# Fitting a minibinder to a bacterial methyltransferase

A tyrosine on a β-strand lies in the middle of the binding site considered here, offering a ring for packing and a hydroxyl for hydrogen bonding. It belongs to the target, a bacterial class I SAM-dependent methyltransferase, whose partner is a 71-residue minibinder. Every structure and outcome below is a computational prediction, not a laboratory measurement.

Target sequence: MKTKALDLGCGLQPNNLFNKDEAYGIDIRENTAANVMSADLAISPIPFPDNYFDCVTAVDFIEHIPRVIYNPNIRFCFVELMNEIYRVLKPDGYFYSRTPAYPAAAAFTDPTHVNIITVDTFPIYFDDVNRYSAMYGFTGYFKIEEQIWHDNKIHLGTMMKKVLPSS

Starting binder: RRLTLFERVELRLFAPQASGLADAPEEELRRFVEQRSADHGISPAGAEEIIAAVRRGDSKLYELMERLASQ

Predicted structure:
Amino acid sequence: MKTKALDLGCGLQPNNLFNKDEAYGIDIRENTAANVMSADLAISPIPFPDNYFDCVTAVDFIEHIPRVIYNPNIRFCFVELMNEIYRVLKPDGYFYSRTPAYPAAAAFTDPTHVNIITVDTFPIYFDDVNRYSAMYGFTGYFKIEEQIWHDNKIHLGTMMKKVLPSS
Amino acid sequence: RRLTLFERVELRLFAPQASGLADAPEEELRRFVEQRSADHGISPAGAEEIIAAVRRGDSKLYELMERLASQ
């Protein structure tokens, strides 16, 4: 079977960072490319089946996903998106995120940055042990495998693997 | 030495970002390539190879970077 990658916030073409056989993209803007779908991932599910992708990437994207909105009731958009990323990944599939992060000024500079990531965000709130986001509806389990600063401590790259719950 | 999956993913991001600077002012391209090369353990001489490859529009930039990072 062909391996598949999904690039979130991909613009015109997905970036196939994992060098998979097929690369798909999602961006909020309308697009005519056959492998790119249009969706607002702050409020809409990822339009793909469960366990479909070997990997998902989000480069300079996750910082634009609100933590909380009212629509009309409270929604935890970032948590909902993390649930969708987990759902569409195959077991042992990877999610890679790269974002400007606290305490870099660049994390706060763009006026559309509404989700500021810290070194603790993924390992404590979206992992497979602490899972603090479970109180906000997180249903996933990620093993955080690596988290490294790039660009003189401006961008935080995080690699995490979908794991199944322990019994 | 063999690169990890994470290191290969990072280089696959570096390569197209560097290519996007092919027409940028020399100082901008140099600053970007030198910092990212250092992040990946690529020598200053390796960074010069990358800058030259970017300017000439080399289609195998990832492969060059992978080789240089493996040294």
């Amino acid at each position: 079977m062909k391996t598949k990658a999904l690039d979130l916030g991909c613009g015109l073409q997905p970036n196939n960072l994992f060098n998979k056989d097929e690369a798909y993209g999602i961006d909020i803007r309308e697009n005519t490319a056959a492998n790119v779908m249009s969706a607002d991932l702050a409020i809409s599910p990822i339009p793909f089946p469960d366990n479909y992708f070997d990997c998902v990437t989000a480069v300079d994207f996750i910082e634009h996903i609100p933590r909380v909105i009212y629509n009309p009731n409270i929604r935890f958009c970032f948590v909902e998106l993390m649930n969708e990323i987990y759902r569409v990944l195959k077991p042992d599939g990877y999610f890679y995120s790269r974002t400007p992060a606290y305490p870099a000024a660049a994390a706060f500079t763009d006026p559309t940055h509404v989700n500021i990531i810290t070194v603790d965000t993924f390992p404590i709130y979206f992992d497979d042990v602490n899972r603090y986001s479970a109180m906000y509806g997180f249903t996933g389990y990620f093993k955080i495998e690596e988290q490294i600063w790039h660009d003189n401590k401006i961008h935080l790259g995080t690699m995490m693997k979908k794991v199944l719950p322990s019994s | 030495r063999r690169l990890t999956l994470f290191e290969r993913v990072e280089l696959r991001l570096f390569a197209p970002q560097a290519s996007g600077l092919a027409d940028a002012p020399e100082e901008e391209l140099r600053r970007f390539v030198e910092q990212r090369s250092a992040d990946h353990g690529i020598s200053p001489a390796g960074a010069e190879e990358i800058i030259a490859a970017v300017r000439r529009g080399d289609s195998k930039l990832y492969e060059l970077m992978e080789r240089l990072a493996s040294q």

The binder's first helix makes most of the starting interface. Its F6, V9 and E10 surround that tyrosine, target Y96, with binder L5, R12 and L13 alongside. From the second helix, R36 and D39 reach target D151. Each design adds mutations to the baseline, the best binder so far, and is compared with it.

## The flank of the first helix

If the binder undergoes L5->W and R12->A, its complex is predicted to form far less readily. In the baseline, L5 rests against target F18 and Y94, while R12 lies along target loop residues L17 and N19. The mutant cannot be placed reliably. Tryptophan may crowd the aromatic patch, or alanine may leave the loop uncovered, but the effects cannot be separated.

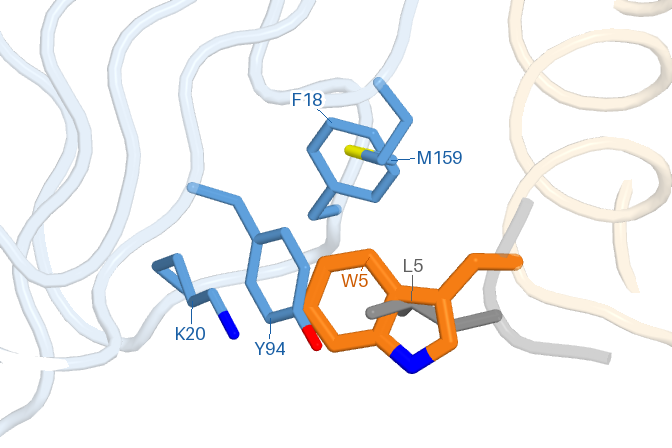
Binder L5->W near target F18, K20, Y94 and M159, with the old side chain gray, the new one orange and target residues blue. In every panel, a dashed line is a polar contact in that particular model; a bond that most other predictions lack is treated as absent in the text.

The L5->M, R12->K form is modelled to perform far worse than the baseline. Methionine stays hydrophobic and lysine stays positive, yet no dependable binding position emerges. Side-chain shape may matter here as well as chemical class.

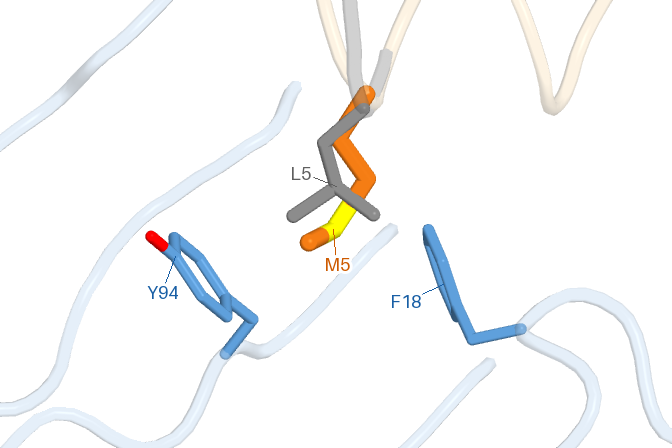
Binder L5->M beside target F18 and Y94.

Pairing L5->R with R12->K greatly weakens predicted binding. Again the complex is unresolved. A charged group is plausibly a poor substitute for leucine against the rings of target F18 and Y94, although this design and the previous one share K12, which remains a suspect.

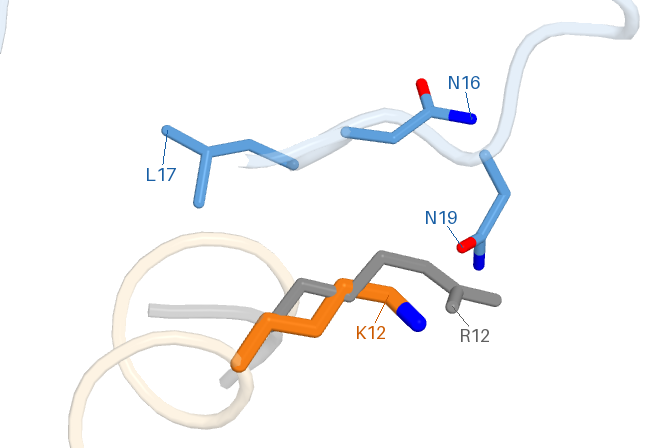
Binder R12->K beside target N16, L17 and N19.

With L5->A and E10->K, the binder is expected to bind much less strongly. Baseline E10 hydrogen-bonds to target Y96 and H150 and forms a salt bridge with target R98. The mutant's contacts are uncertain, but lysine would bring a positive charge toward that arginine, while alanine would remove most of leucine's packing surface.

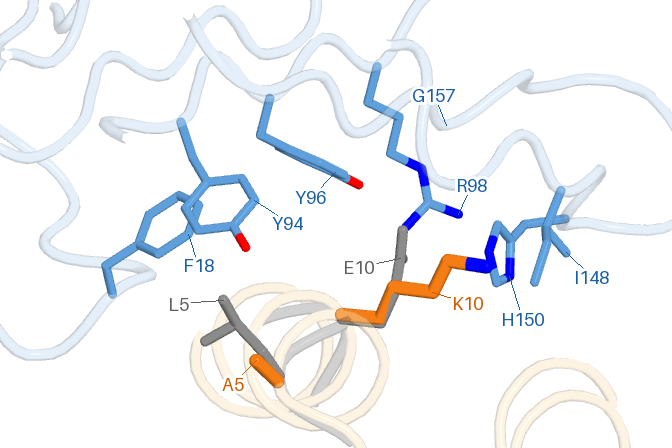
Binder E10->K and L5->A, overlaid on the baseline pose near target F18, Y94, Y96, R98 and H150.

For R12->E with L13->I, computed binding worsens sharply. Baseline L13 nestles against target L17, V59 and R98, sharing L17 with binder R12. With no trustworthy mutant structure, we can only infer that shorter, negative glutamate or β-branched isoleucine fits this surface poorly.

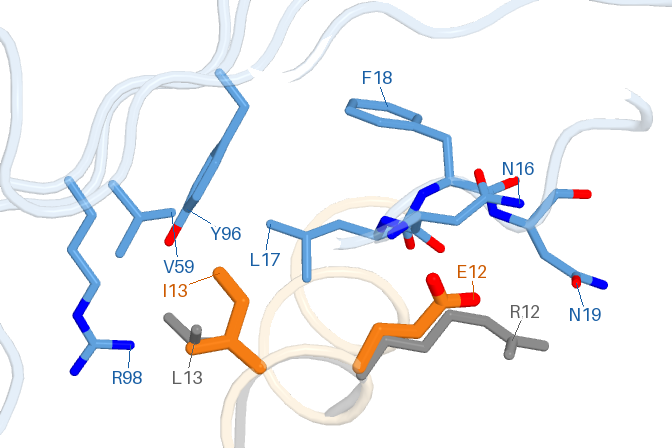
Binder L13->I and R12->E, overlaid on the baseline pose near target L17, N19, V59 and R98.

## The second helix and the target's D151 loop

As for R12->D with Q35->T, the predicted binding is much looser. Binder Q35 only grazes target D151 and N152, so losing arginine's long reach along target L17 and N19 seems the likelier cause. The mutant has no settled placement that could confirm this.

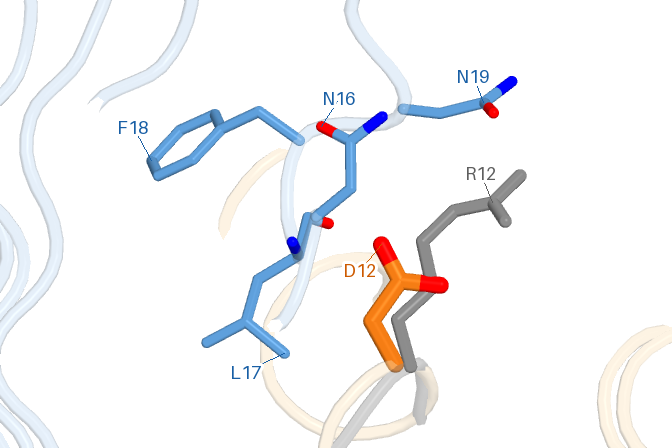
Binder R12->D, overlaid on the baseline pose near target N16, L17, F18 and N19.

If the binder takes Q35->R and D39->E, the complex is expected to form less readily. R35 now packs against target D151 and N152. E39 adds contact with target H150 and, like the aspartate before it, hydrogen-bonds to the backbone of target D151 while sitting near its negative side chain. These added contacts do not explain the decline.

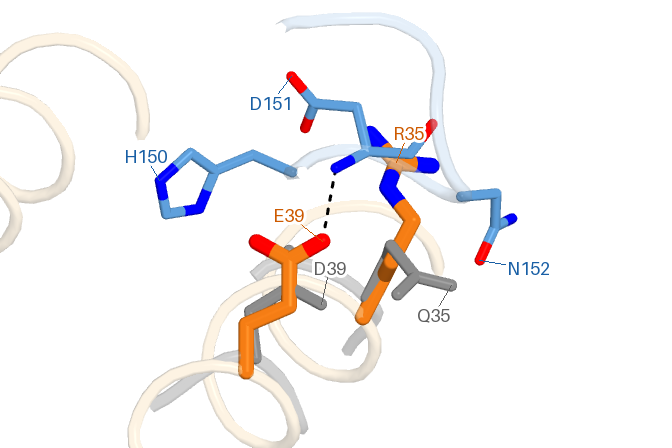
Binder D39->E and Q35->R beside target H150, D151 and N152.

## Around the central tyrosine

The F6->I, E10->Q form performs far worse than the baseline in the prediction. I6 keeps phenylalanine's contacts with target Y96, E146, I148, G157 and M159 and adds T158, while binder T4 gains a hydrogen bond to target E146. Q10 still hydrogen-bonds to target Y96 but loses the bond to H150 and the salt bridge with R98. Because glutamine closely matches glutamate in shape, the missing charge is a plausible cause, though isoleucine may contribute.

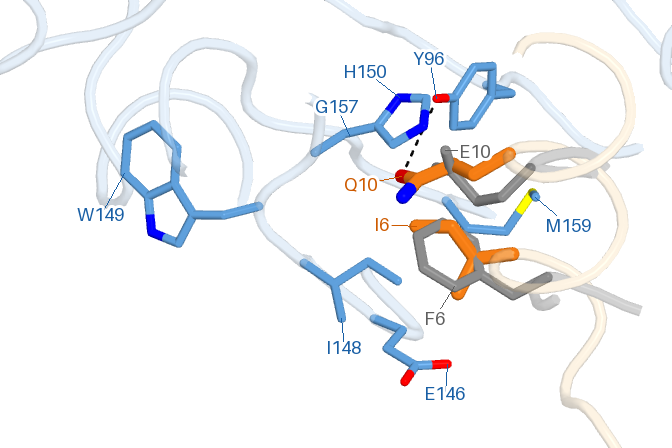
Binder F6->I and E10->Q near target Y96, E146, I148, H150 and M159.

Together, E10->H and R36->L severely weaken modelled binding. Each removes a salt-bridging side chain: E10 pairs with target R98, and R36 with target D151. The mutant finds no convincing position, which is consistent with charge pairing helping to orient the binder.

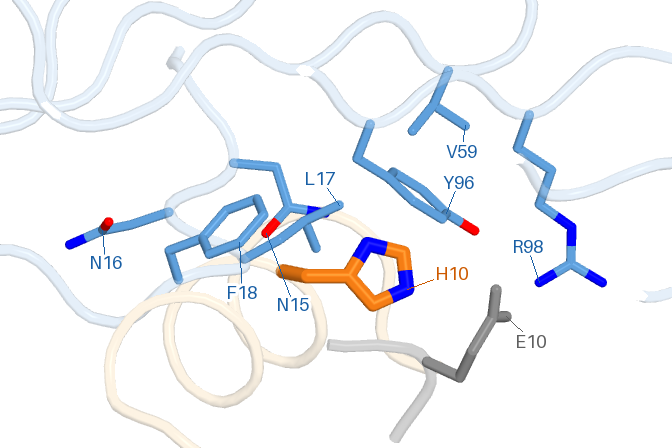
Binder E10->H, overlaid on the baseline pose near target L17, V59, Y96 and R98.

Given F6->V and R12->K, the binder is predicted to bind about as strongly, so the starting sequence remains the baseline. V6 loses target G157 but keeps phenylalanine's other partners, and K12 lies against target L17 and N19 as arginine does. Binder L5 gains packing with target M159, and binder E10 with target R98, perhaps compensating for the smaller valine. Since K12 is tolerated here, suspicion for its earlier losses shifts toward the accompanying L5 mutations.

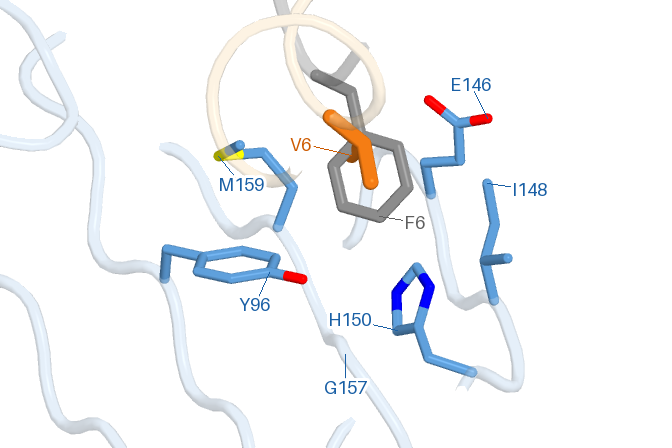
Binder F6->V among target Y96, E146, I148, G157 and M159.

With F6->H and L13->W, predicted binding improves, and both mutations enter the baseline. H6 retains most of phenylalanine's packing and adds hydrogen bonds to target Y96, E146 and H150, suggesting that a polar ring suits this partly polar pocket. W13 rests against target R98, without leucine's contacts to L17 and V59.

Binder L5 again picks up target M159. Binder E10 gains packing with target R98 but loses its hydrogen bond to H150, and binder R36 is no longer close to the like charge of R98. Histidine's bonds are an attractive explanation, but the gain belongs to the pair of mutations.

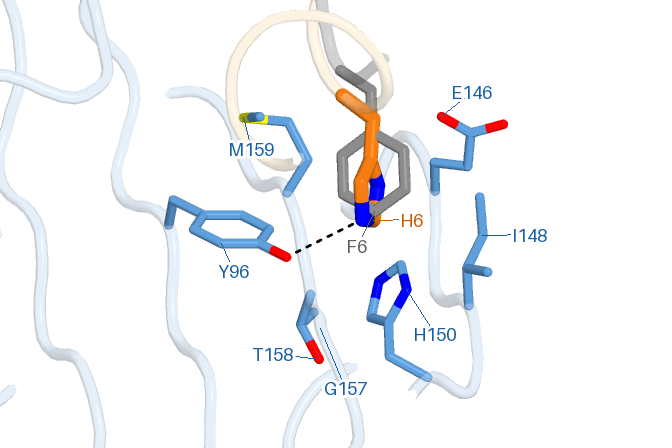
Binder F6->H among target Y96, E146, I148 and H150.

## The ends of the first helix

In the case of T4->S with P16->A, the modelled binding is tighter, and this design becomes the baseline. S4, in the loop before the helix, brushes target E146 just as threonine does. A16 lightly meets target N15, where proline has no lasting contact.

The larger changes lie elsewhere. Binder W13 now packs against target N15, L17 and V59 as well as R98, while binder R36 loses its packing with target D151 and binder D39 its hydrogen bond to that residue's backbone. Proline cannot donate a helical hydrogen bond, so replacing it may let the helix seat the tryptophan better, although S4 could also play a part.

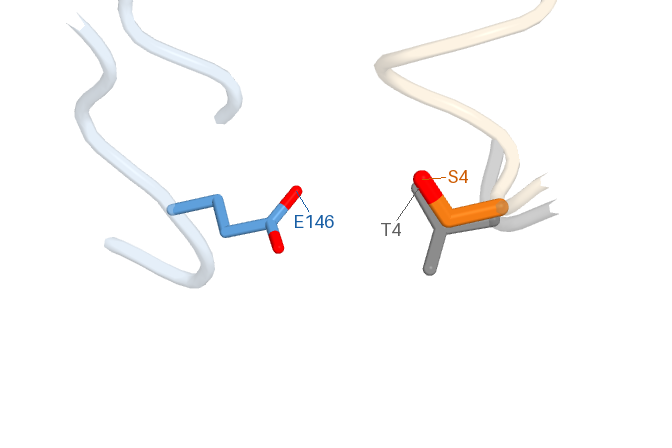
Binder T4->S beside target E146.

## Across the binding face

If the new baseline undergoes V9->Q and E10->L, its complex is predicted to form far less readily. V9 occupies a hydrophobic patch made by target L17, F18, Y96 and M159, while E10 bonds to target Y96 and R98. The mutant's arrangement is unclear, but the chemistry looks mismatched at both positions: an amide faces nonpolar surface, and a hydrocarbon faces polar partners.

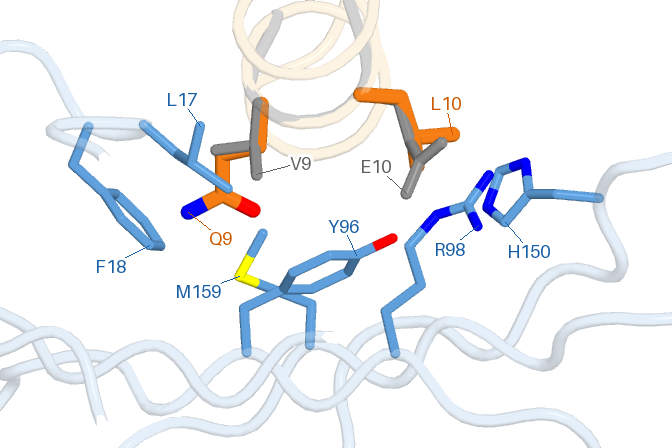
Binder V9->Q and E10->L, overlaid on the baseline pose near target L17, F18, Y96 and R98.

The L5->P, R12->Q form is computed to perform worse than the baseline. L5 packs against target F18, Y94 and M159, whereas P5 merely skims M159. Q12 keeps arginine's contact with target L17 but loses N19. Thinner packing along this flank probably accounts for the decline.

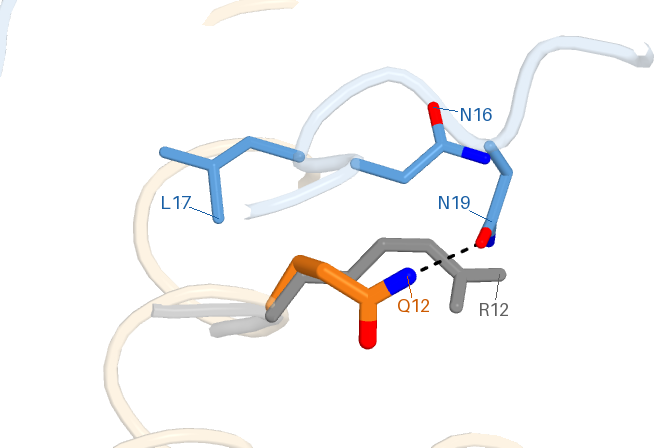
Binder R12->Q beside target N16, L17 and N19.

Combining H6->Y with D39->K has little effect on predicted binding, and neither is carried forward. Y6 fills histidine's pocket and keeps the hydrogen bond to target H150, trading those to Y96 and E146 for one to the backbone of G157. K39 removes a negative charge near target D151 and bonds to the backbone of target W149. Binder E10, meanwhile, loses packing against target Y96 and R98, so gains and losses may cancel.

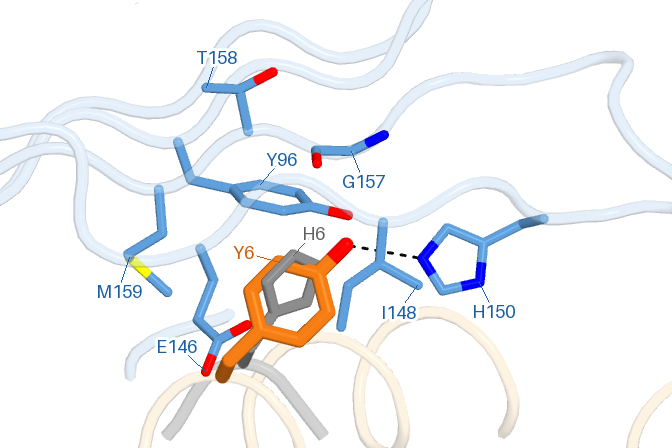
Binder H6->Y among target Y96, E146, H150 and G157.

Mutated by W13->Q and R36->P, the binder is expected to bind much less strongly. Glutamine lacks the broad ring that covers target N15, L17, V59 and R98. Proline cannot keep the salt bridge to target D151 and may distort the second helix. No reliable complex emerges, and either mutation could be responsible.

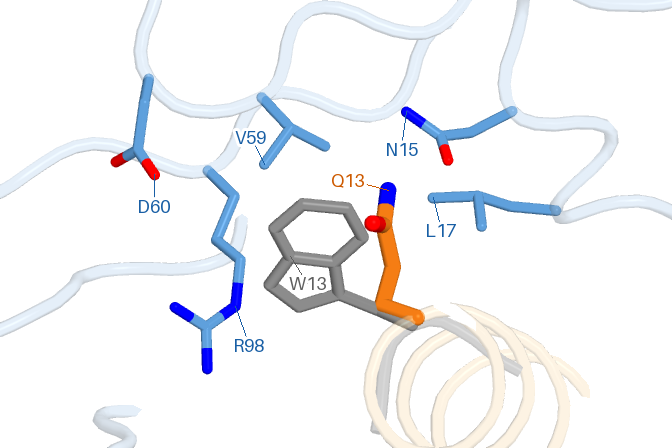
Binder W13->Q, overlaid on the baseline pose near target N15, L17, V59, D60 and R98.

## The whole interface

The best design overall carries T4->S, F6->H, L13->W and P16->A. It is predicted to be far better than the starting binder, and its interface is modelled with confidence.

Final binder: RRLSLHERVELRWFAAQASGLADAPEEELRRFVEQRSADHGISPAGAEEIIAAVRRGDSKLYELMERLASQ

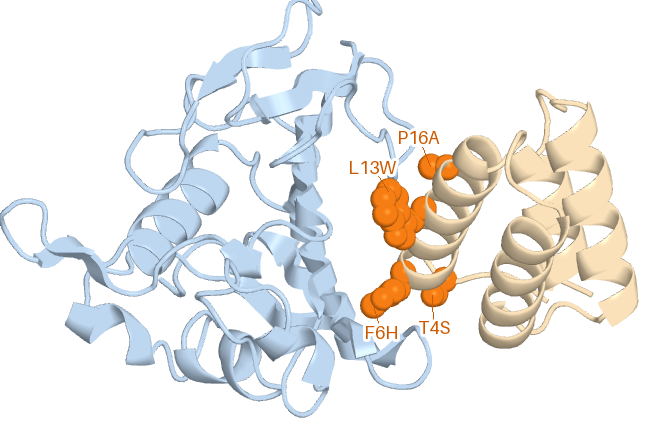
The final complex, with the target pale blue, the binder pale orange and side chains that differ from the start as orange spheres.

The predictions favor a binder whose first helix carries the interface through positions 5, 6, 9, 10, 12 and 13. Since mutations always come in pairs here, each preference is an inference. Leucine at 5 and valine at 9 suit the hydrophobic surface around target F18 and M159, and glutamate at 10 suits target Y96 and R98. Position 6 is more accommodating, with a hydrogen-bonding ring such as histidine or tyrosine a good match. Position 12 favors a long side chain, arginine or lysine, along target L17 and N19. Tryptophan at 13 covers the neighboring surface most fully in the design with alanine at 16 and serine at 4. On the second helix, arginine at 36 supplies a salt bridge to target D151.

The predictions argue against replacing binder L5, making position 9 polar, removing the negative charge at 10, placing an acid at 12 or putting proline in the contacting helices. Extra contacts alone are not enough: the favored design sets hydrophobic side chains against the target's nonpolar patch and gives the polar groups around Y96 suitable partners.